Interviewer: The target is Cupin 2 conserved barrel domain protein: MHPGKQAVELCYSLAHAIVPVGETSLVHSLRTSEVYYILSGQAQMHIDDFAEFVVAGDAIYIPPNAKQFITNCGDEPLVFICIVDPAWRQEDETIFPR

The starting antibody Fv, numbered sequentially along each chain, is: VH: QVQLQESGPGLVKPSETLSLTCTVSGFSDIYYQWHWVRQAPGKGLEWLGVIRSSLSTSYNTPFTSRLTISVDTSKNQFSLKLSSVTAADTAVYYCARSPTGAADHWGQGTLVTVSS VL: EIVLTQSPDFQSVTPKEKVTITCRASQSANDFLHWYQQKPDQSPKLLIKHATTLESGIPSRFSGSGSGTDFTLTINSLEAEDAATYYCQQGFRRILTFGQGTKLEIK

Predicted starting complex, target first:
Amino acid sequence: MHPGKQAVELCYSLAHAIVPVGETSLVHSLRTSEVYYILSGQAQMHIDDFAEFVVAGDAIYIPPNAKQFITNCGDEPLVFICIVDPAWRQEDETIFPR
Amino acid sequence: QVQLQESGPGLVKPSETLSLTCTVSGFSDIYYQWHWVRQAPGKGLEWLGVIRSSLSTSYNTPFTSRLTISVDTSKNQFSLKLSSVTAADTAVYYCARSPTGAADHWGQGTLVTVSS
Amino acid sequence: EIVLTQSPDFQSVTPKEKVTITCRASQSANDFLHWYQQKPDQSPKLLIKHATTLESGIPSRFSGSGSGTDFTLTINSLEAEDAATYYCQQGFRRILTFGQGTKLEIK
Repeated sequence: MHPGKQAVELCYSLAHAIVPVGETSLVHSLRTSEVYYILSGQAQMHIDDFAEFVVAGDAIYIPPNAKQFITNCGDEPLVFICIVDPAWRQEDETIFPR
Repeated sequence: QVQLQESGPGLVKPSETLSLTCTVSGFSDIYYQWHWVRQAPGKGLEWLGVIRSSLSTSYNTPFTSRLTISVDTSKNQFSLKLSSVTAADTAVYYCARSPTGAADHWGQGTLVTVSS
Repeated sequence: EIVLTQSPDFQSVTPKEKVTITCRASQSANDFLHWYQQKPDQSPKLLIKHATTLESGIPSRFSGSGSGTDFTLTINSLEAEDAATYYCQQGFRRILTFGQGTKLEIK
């Protein structure tokens, strides 16, 4: 759901993400803040030089400009929701090599 | 510079609770993971558990009913309690720090002997 | 639980030679595999993190390779001070595990 695409008055965007078993998401940063909410699975969430083990029901705040990626360390697909505030734009994203 | 130091009694009677504290000096970072690891005489390293900055804990399977790891942020300390000890719990106990699950700083270790 | 099996358990080595130690994981540890050195009566010291990254202050003669289930620690020109016990450790799963250790002695 994105405010620029659906003629709704939202300040944020929402996405649904899946990371297969053993896979790692794109290493990137956003100029905006982001929240992950874990729907199922287990993972190691990396924010800058630190990591935290996360499970279903956890919410993870990622501050602006923090380098981030998440690795599925469980036996099932990792499924989570991403909320980006202000709403996601490509120009806010920087991609890093792994 | 971060330094870790274990403290506590070196002798514990069987069936009692082993209690250790790790004092972290030079501490300025709340995002680290804090581990306890032990080593029985002449044996390898055995991971006991971790407490994370979120205060969540994970314990190695054999210890889930006997082990408690806690933190006192006002004193820059984290602690180990291992209940119902036997001679098999005799070991050098280490505290360690990690940012990502690789322990980059270790205490000196303290020998705890379980004996009558 | 991921079981880590090191080879060899023990090796007597000559200075200046190349030494290879292996660590095999029972399940994939991705690249969350770390190597430690422990000298007698000392705490473990981190050498290699995330399979291949040399920890700051560790001599460049140490290197790590591998991913998934098969990992290797290499010492490219052994020095006398490298006589120690070496451990691999995985941090991929919630329960961390160590290998059984590999003891290196100098001939």

Designer: Every structure and binding outcome here comes from prediction, not measurement.

Interviewer: The first mutant combines H:R52W and H:P99M, with H: and L: marking the antibody's heavy and light chains and target residues left unprefixed. H:Arg52 lies against Glu52 and Phe53, while H:Pro99 touches Phe50 and shares a backbone hydrogen bond with Ala51. Is this a gain-of-affinity pair?

Designer: No, it reduces predicted affinity. The mutant has no reliable pose, so neither mutation can be singled out.

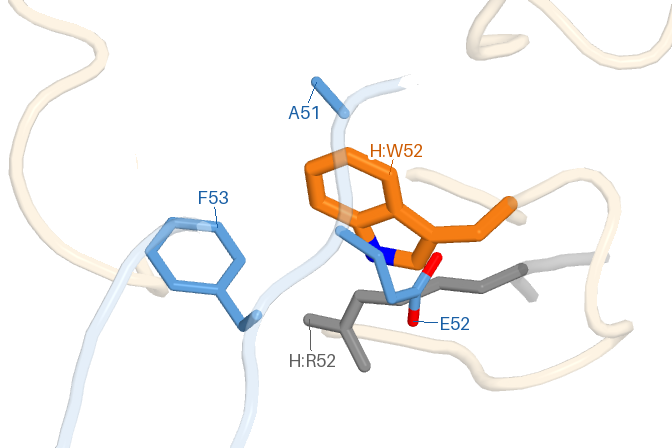
H:R52W beside Ala51, Glu52 and Phe53, with the old side chain gray, the new one orange and target residues blue. Throughout, dashed lines are the polar contacts of just the one model drawn; a bond that most other predictions lack is treated as absent in the text.

Interviewer: In CDR-L3, L:Arg94 rests on Phe53. What does L:R94E do to affinity?

Designer: It raises predicted affinity greatly, making this the best design so far. The glutamate still meets Phe53, and L:Phe32 gains contact with Ala51, although hydrogen bonds from H:Ser54 to Glu52 and L:Asn30 to Gly22 disappear. The charge reversal may help the light-chain loops settle, but the contacts don't explain so large a gain.

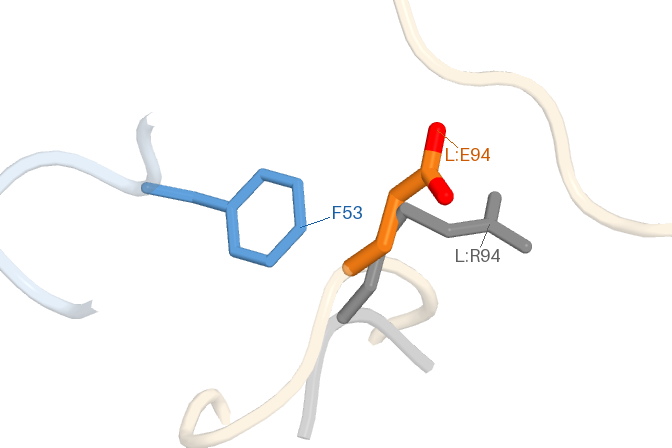
L:R94E next to Phe53.

Interviewer: With L:R94E carried forward, predict the consequence of H:W34N for target engagement. This CDR-H1 tryptophan makes no consistent target contact.

Designer: Probably much weaker engagement. The asparagine makes none either, but H:Tyr32 loses Phe50 and L:Phe32 loses Ala51. The tryptophan likely supports the fold that positions the binding loops.

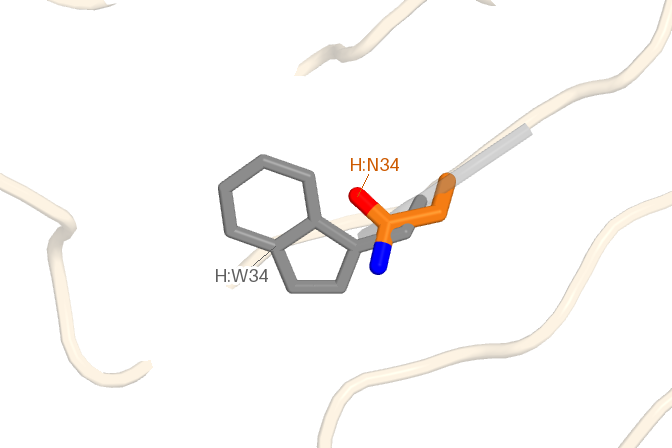
H:W34N, with no target residue near enough to draw.

Interviewer: L:Phe32 covers Gln44, His46 and Ala51. L:Phe92 sits against Thr71 and Cys73, its backbone hydrogen-bonded to Gln44. Assess whether L:F32T with L:F92M damages binding.

Designer: It does; predicted binding suffers badly, and no dependable pose emerges. Removing both rings probably strips away much of the light chain's packing surface, though this mutant can't apportion the loss.

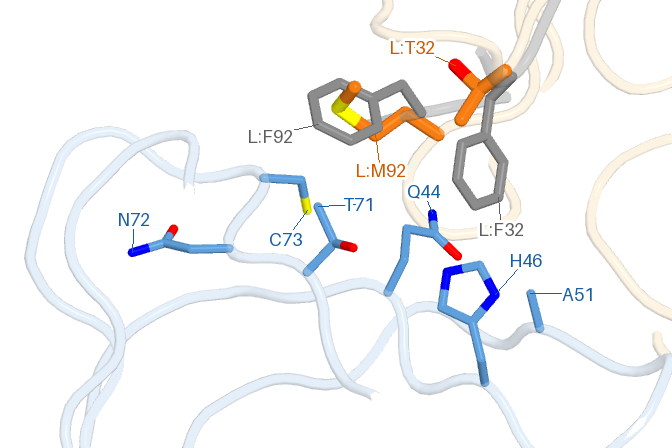
L:F32T and L:F92M overlaid on the earlier pose, near Gln44, His46, Ala51, Thr71 and Cys73.

Interviewer: Take L:F32T alone, replacing the CDR-L1 ring over Gln44, His46 and Ala51. Is that mutant predicted to bind more strongly?

Designer: No, it is predicted to bind more weakly. Threonine keeps no lasting contact, and the antibody shifts. H:Tyr31 reaches Pro63, and H:Gln33 and H:Ser54 hydrogen-bond to Glu52, but H:Tyr32 and H:Pro99 leave Phe50 and H:Arg52 leaves Phe53. Threonine seems too short to fill the ring's place.

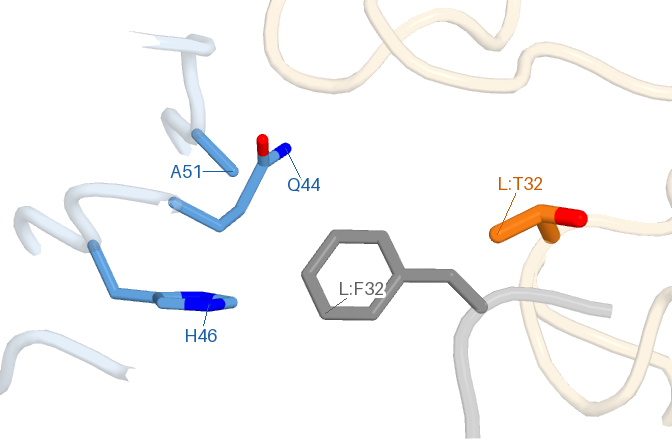
L:F32T beside Gln44, His46 and Ala51.

Interviewer: Does L:F92I, replacing the ring against Thr71 and Cys73, raise, lower or preserve binding?

Designer: It lowers predicted binding sharply, leaving the antibody's placement uncertain. Isoleucine is hydrophobic too, so the site may need the reach and flat face of phenylalanine.

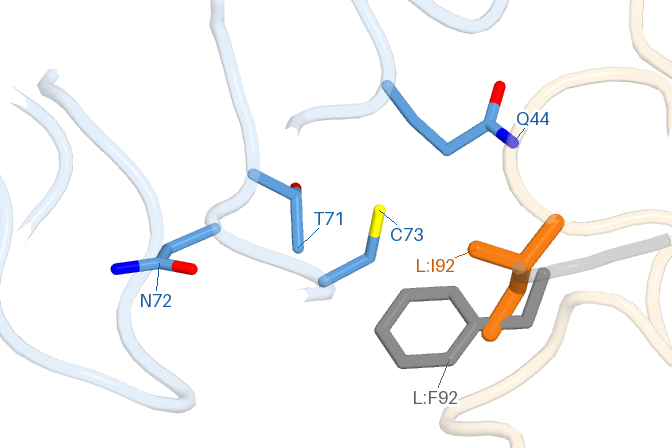
L:F92I overlaid on the earlier pose, with Gln44, Thr71, Asn72 and Cys73.

Interviewer: H:Gln33 hydrogen-bonds to the Ala51 backbone and touches Glu52. L:Arg93 hydrogen-bonds to the Cys73 backbone and forms a salt bridge with Asp75. Do H:Q33W and L:R93Q together gain affinity?

Designer: No, computed affinity falls steeply, with no trustworthy pose. Tryptophan may crowd a site suited to a slim amide, and glutamine lacks the charge to pair with Asp75. Either or both could be responsible.

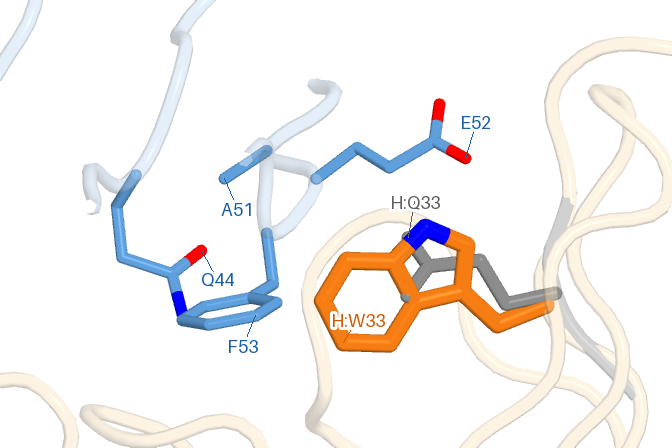
H:Q33W overlaid on the earlier pose, near Gln44, Ala51, Glu52 and Phe53.

Interviewer: In CDR-H3, H:Thr100 nestles against Phe50 and Ala51. What does H:T100L do to affinity?

Designer: It lowers predicted affinity a great deal. The pose is too uncertain to read contacts from, but the larger leucine may not fit so close to the target's strand.

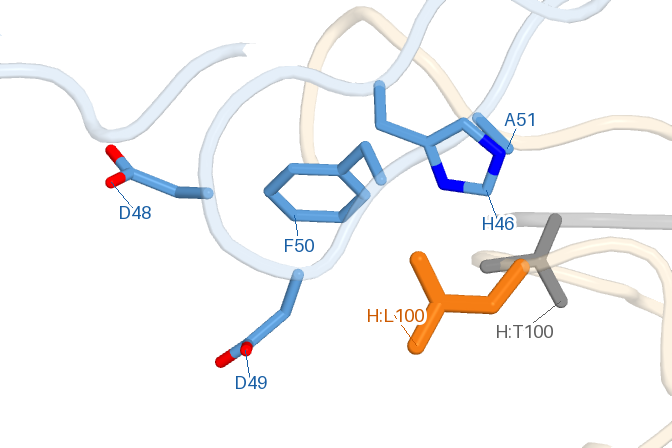
H:T100L among His46, Asp48, Asp49, Phe50 and Ala51.

Interviewer: Predict the consequence of L:F32S with L:R93E. They replace the ring on Gln44, His46 and Ala51, and the arginine that holds Cys73 and Asp75.

Designer: Probably far weaker engagement, with no convincing pose. Serine presumably gives up the ring's packing, and glutamate may repel Asp75. Their separate costs are unknown.

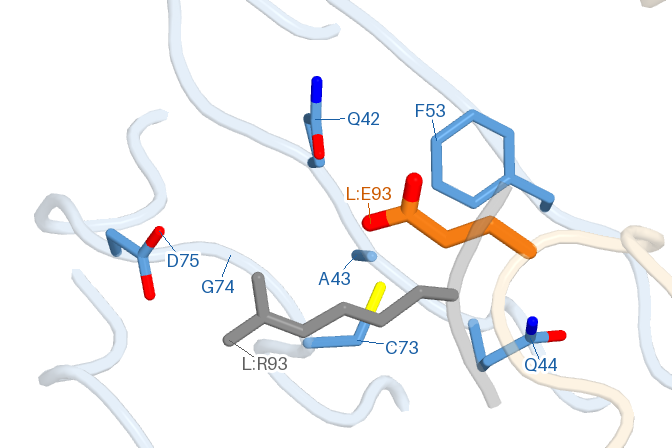
L:R93E overlaid on the earlier pose, near Gln44, Phe53, Cys73, Gly74 and Asp75.

Interviewer: H:Tyr31 touches Ile47 and Phe50 and hydrogen-bonds to the Tyr61 backbone. The L:Gly91 backbone bonds to Gln44. Is a mutant with H:Y31R and L:G91S predicted to bind more strongly?

Designer: Yes, it is, and both mutations join the best design so far. H:Arg31 keeps only the Phe50 contact, and L:Ser91 retains the Gln44 bond, so contacts don't explain the gain. Arginine might suit the acidic neighbourhood of Asp48, or serine might stiffen CDR-L3.

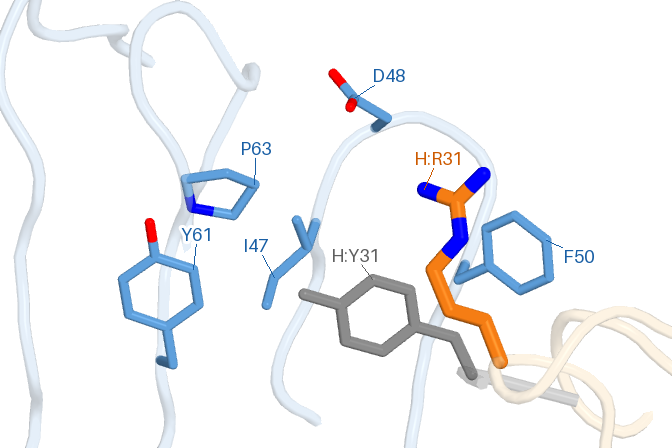
H:Y31R with Ile47, Asp48, Phe50, Tyr61 and Pro63.

Interviewer: H:Pro99 still touches Phe50 and pairs with the Ala51 backbone. Does H:P99A raise, lower or preserve binding?

Designer: It roughly preserves predicted binding and isn't carried forward. Alanine keeps both interactions, while H:Arg31 gains a hydrogen bond to the Tyr61 backbone and H:Ser53 loses its bond to Glu52. The proline ring seems dispensable, perhaps because the Ala51 bond uses only backbone atoms.

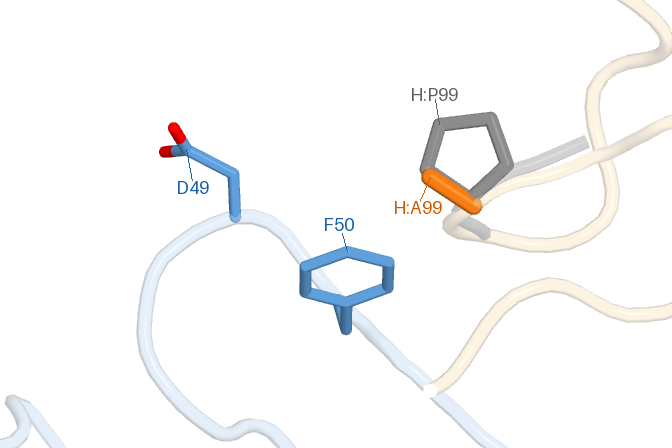
H:P99A beside Asp49 and Phe50.

Interviewer: L:Asn30 just grazes Thr71, and L:Glu94 lies on Phe53. Is L:N30S with L:E94R a gain-of-affinity combination?

Designer: No, it greatly reduces predicted affinity. Serine makes no stable contact and arginine still meets Phe53, but L:Phe32 loses Ala51 and L:Phe92 loses Thr71. Since L:R94E helped on its own, its reversal is the likelier cause.

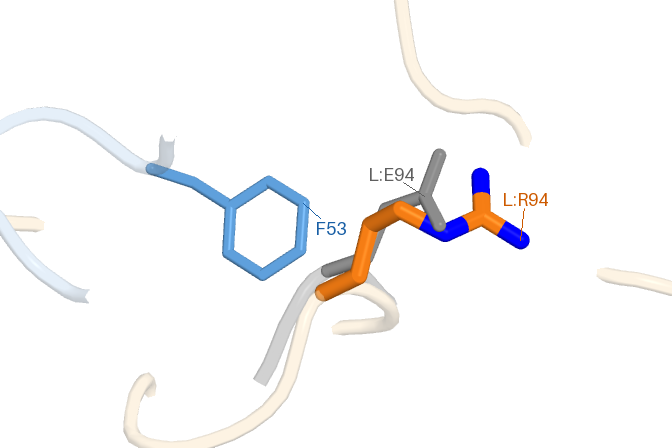
L:E94R next to Phe53.

Interviewer: What does L:F92N do to affinity? It puts a small polar group in place of the ring on Thr71 and Cys73.

Designer: It lowers modelled affinity severely. The backbone bond to Gln44 survives, but the side-chain packing goes, as do the contacts of H:Arg52 with Phe53 and L:Phe32 with Ala51. Together with L:F92I, this suggests the ring helps seat the whole antibody.

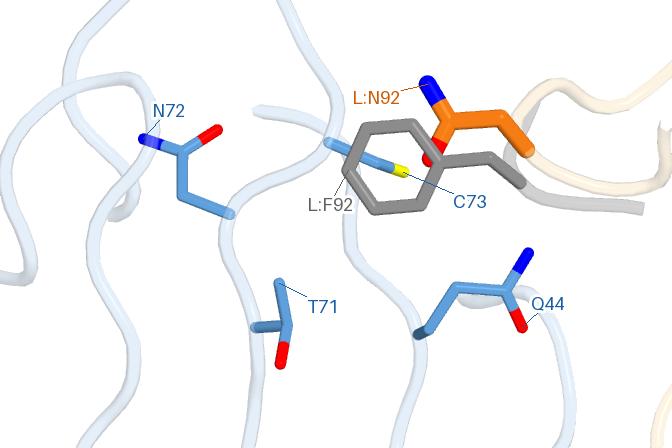
L:F92N with Gln44, Thr71, Asn72 and Cys73.

Interviewer: H:Tyr32 leans on Phe50, and H:Ser53 hydrogen-bonds to Glu52. What do you expect H:Y32A with H:S53Q to do to engagement?

Designer: Probably weaken it greatly; the prediction settles on no clear pose. Alanine removes an aromatic partner for Phe50, and glutamine may be too long to reproduce serine's bond, but the effects can't be separated.

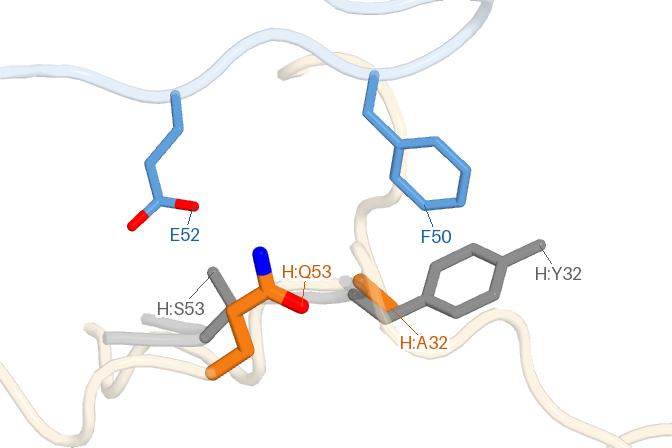
H:Y32A and H:S53Q overlaid on the earlier pose, beside Phe50 and Glu52.

Interviewer: In the best design so far, H:Ser54 hydrogen-bonds to Glu52, and H:Pro99 meets Phe50 and Ala51. Is a mutant with H:S54R and H:P99M predicted to bind more strongly?

Designer: Yes, and it becomes the best design so far. In CDR-H2, H:Arg54 lies along Glu52, forms salt bridges with it and Asp58, and hydrogen-bonds to the Phe53 backbone. H:Ser53 adds a backbone bond to Glu52. H:Met99 keeps proline's contacts and also reaches Asp49. Both charge pairing and extra packing plausibly contribute.

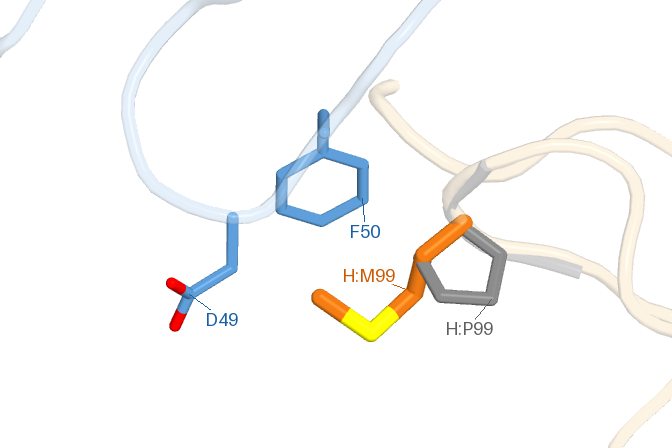
H:P99M beside Asp49 and Phe50.

Interviewer: H:Arg31 rests against Phe50. Assess whether H:R31L damages binding.

Designer: It does; predicted binding suffers heavily. Leucine touches Phe50 too, so the contacts don't account for it. Arginine and the earlier tyrosine both offer length and a polar tip, which may matter here.

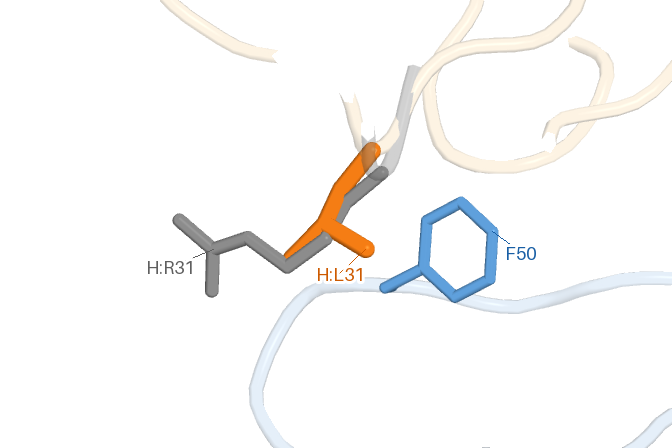
H:R31L next to Phe50.

Interviewer: L:Phe32 still covers Gln44, His46 and Ala51. In this background, does L:F32T raise, lower or preserve binding?

Designer: It lowers predicted binding again. Threonine has no persistent contact, and this time the other contacts hold, which suggests the ring's own packing is what is missed.

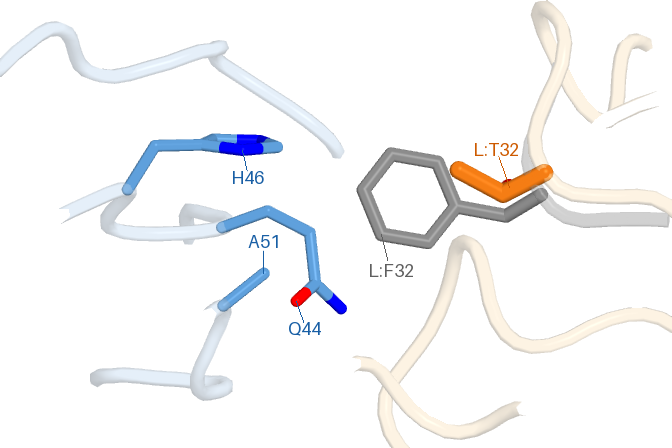
L:F32T beside Gln44, His46 and Ala51.

Interviewer: H:Arg52 lies against Glu52 and Phe53, while H:Arg54 pairs with Glu52 and Asp58 and bonds to the Phe53 backbone. Do H:R52W and H:R54I together gain affinity?

Designer: No, predicted affinity drops sharply. Tryptophan touches only Phe53 and isoleucine only Glu52, without the salt bridges or hydrogen bond. Elsewhere, L:Asp31 pairs with Arg98, and L:Phe32 trades Ala51 for Thr71. Hydrophobic side chains seem a poor match for this acidic patch.

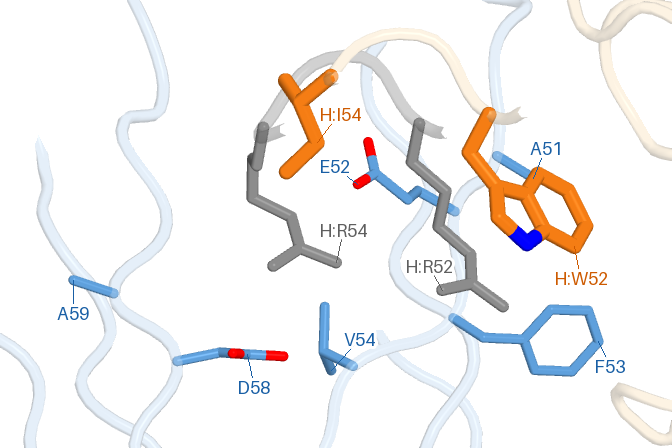
H:R52W and H:R54I near Glu52, Phe53, Val54 and Asp58.

Interviewer: Which design ranks highest overall?

Designer: The one carrying H:Y31R, H:S54R, H:P99M, L:G91S and L:R94E. It has a confidently modelled interface and is predicted to bind far better than the start. Its sequence is: VH: QVQLQESGPGLVKPSETLSLTCTVSGFSDIRYQWHWVRQAPGKGLEWLGVIRSRLSTSYNTPFTSRLTISVDTSKNQFSLKLSSVTAADTAVYYCARSMTGAADHWGQGTLVTVSS VL: EIVLTQSPDFQSVTPKEKVTITCRASQSANDFLHWYQQKPDQSPKLLIKHATTLESGIPSRFSGSGSGTDFTLTINSLEAEDAATYYCQQSFREILTFGQGTKLEIK

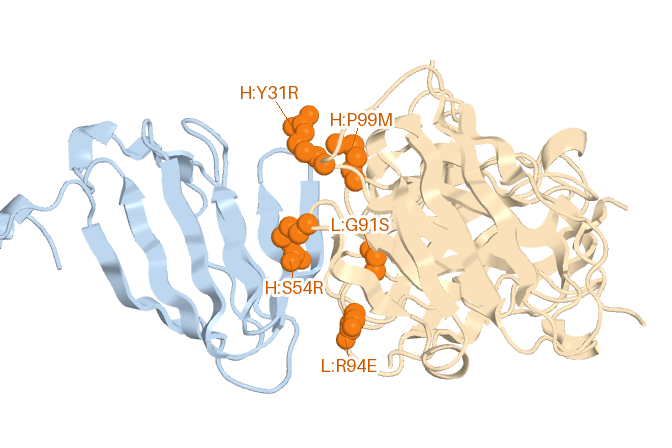
The final complex, with the target pale blue, the antibody pale orange and side chains that differ from the start as orange spheres.

Interviewer: What does this target want from a binder?

Designer: The predictions favor a heavy chain that grips the strand from Phe50 to Phe53. H:Arg31, H:Tyr32, H:Met99 and the compact H:Thr100 surround Phe50, while H:Gln33 and the backbone of H:Met99 hydrogen-bond to Ala51. That backbone bond also survives with proline or alanine. Around Glu52 and Asp58, they favor positive and small polar side chains, as in H:Arg52, H:Ser53 and H:Arg54, though that evidence comes from paired mutations.

On the light chain, they favor aromatic rings at L:Phe32, over Gln44, His46 and Ala51, and at L:Phe92, against Thr71 and Cys73, with the CDR-L3 backbone bonded to Gln44. They prefer L:Glu94 to arginine beside Phe53 and, less certainly, keep L:Arg93 opposite Asp75.

They argue against replacing either light-chain ring with a smaller side chain, putting leucine at H:31 or H:100, or making the CDR-H2 arginines hydrophobic. They also favor keeping H:Trp34, which appears to support the interface from behind.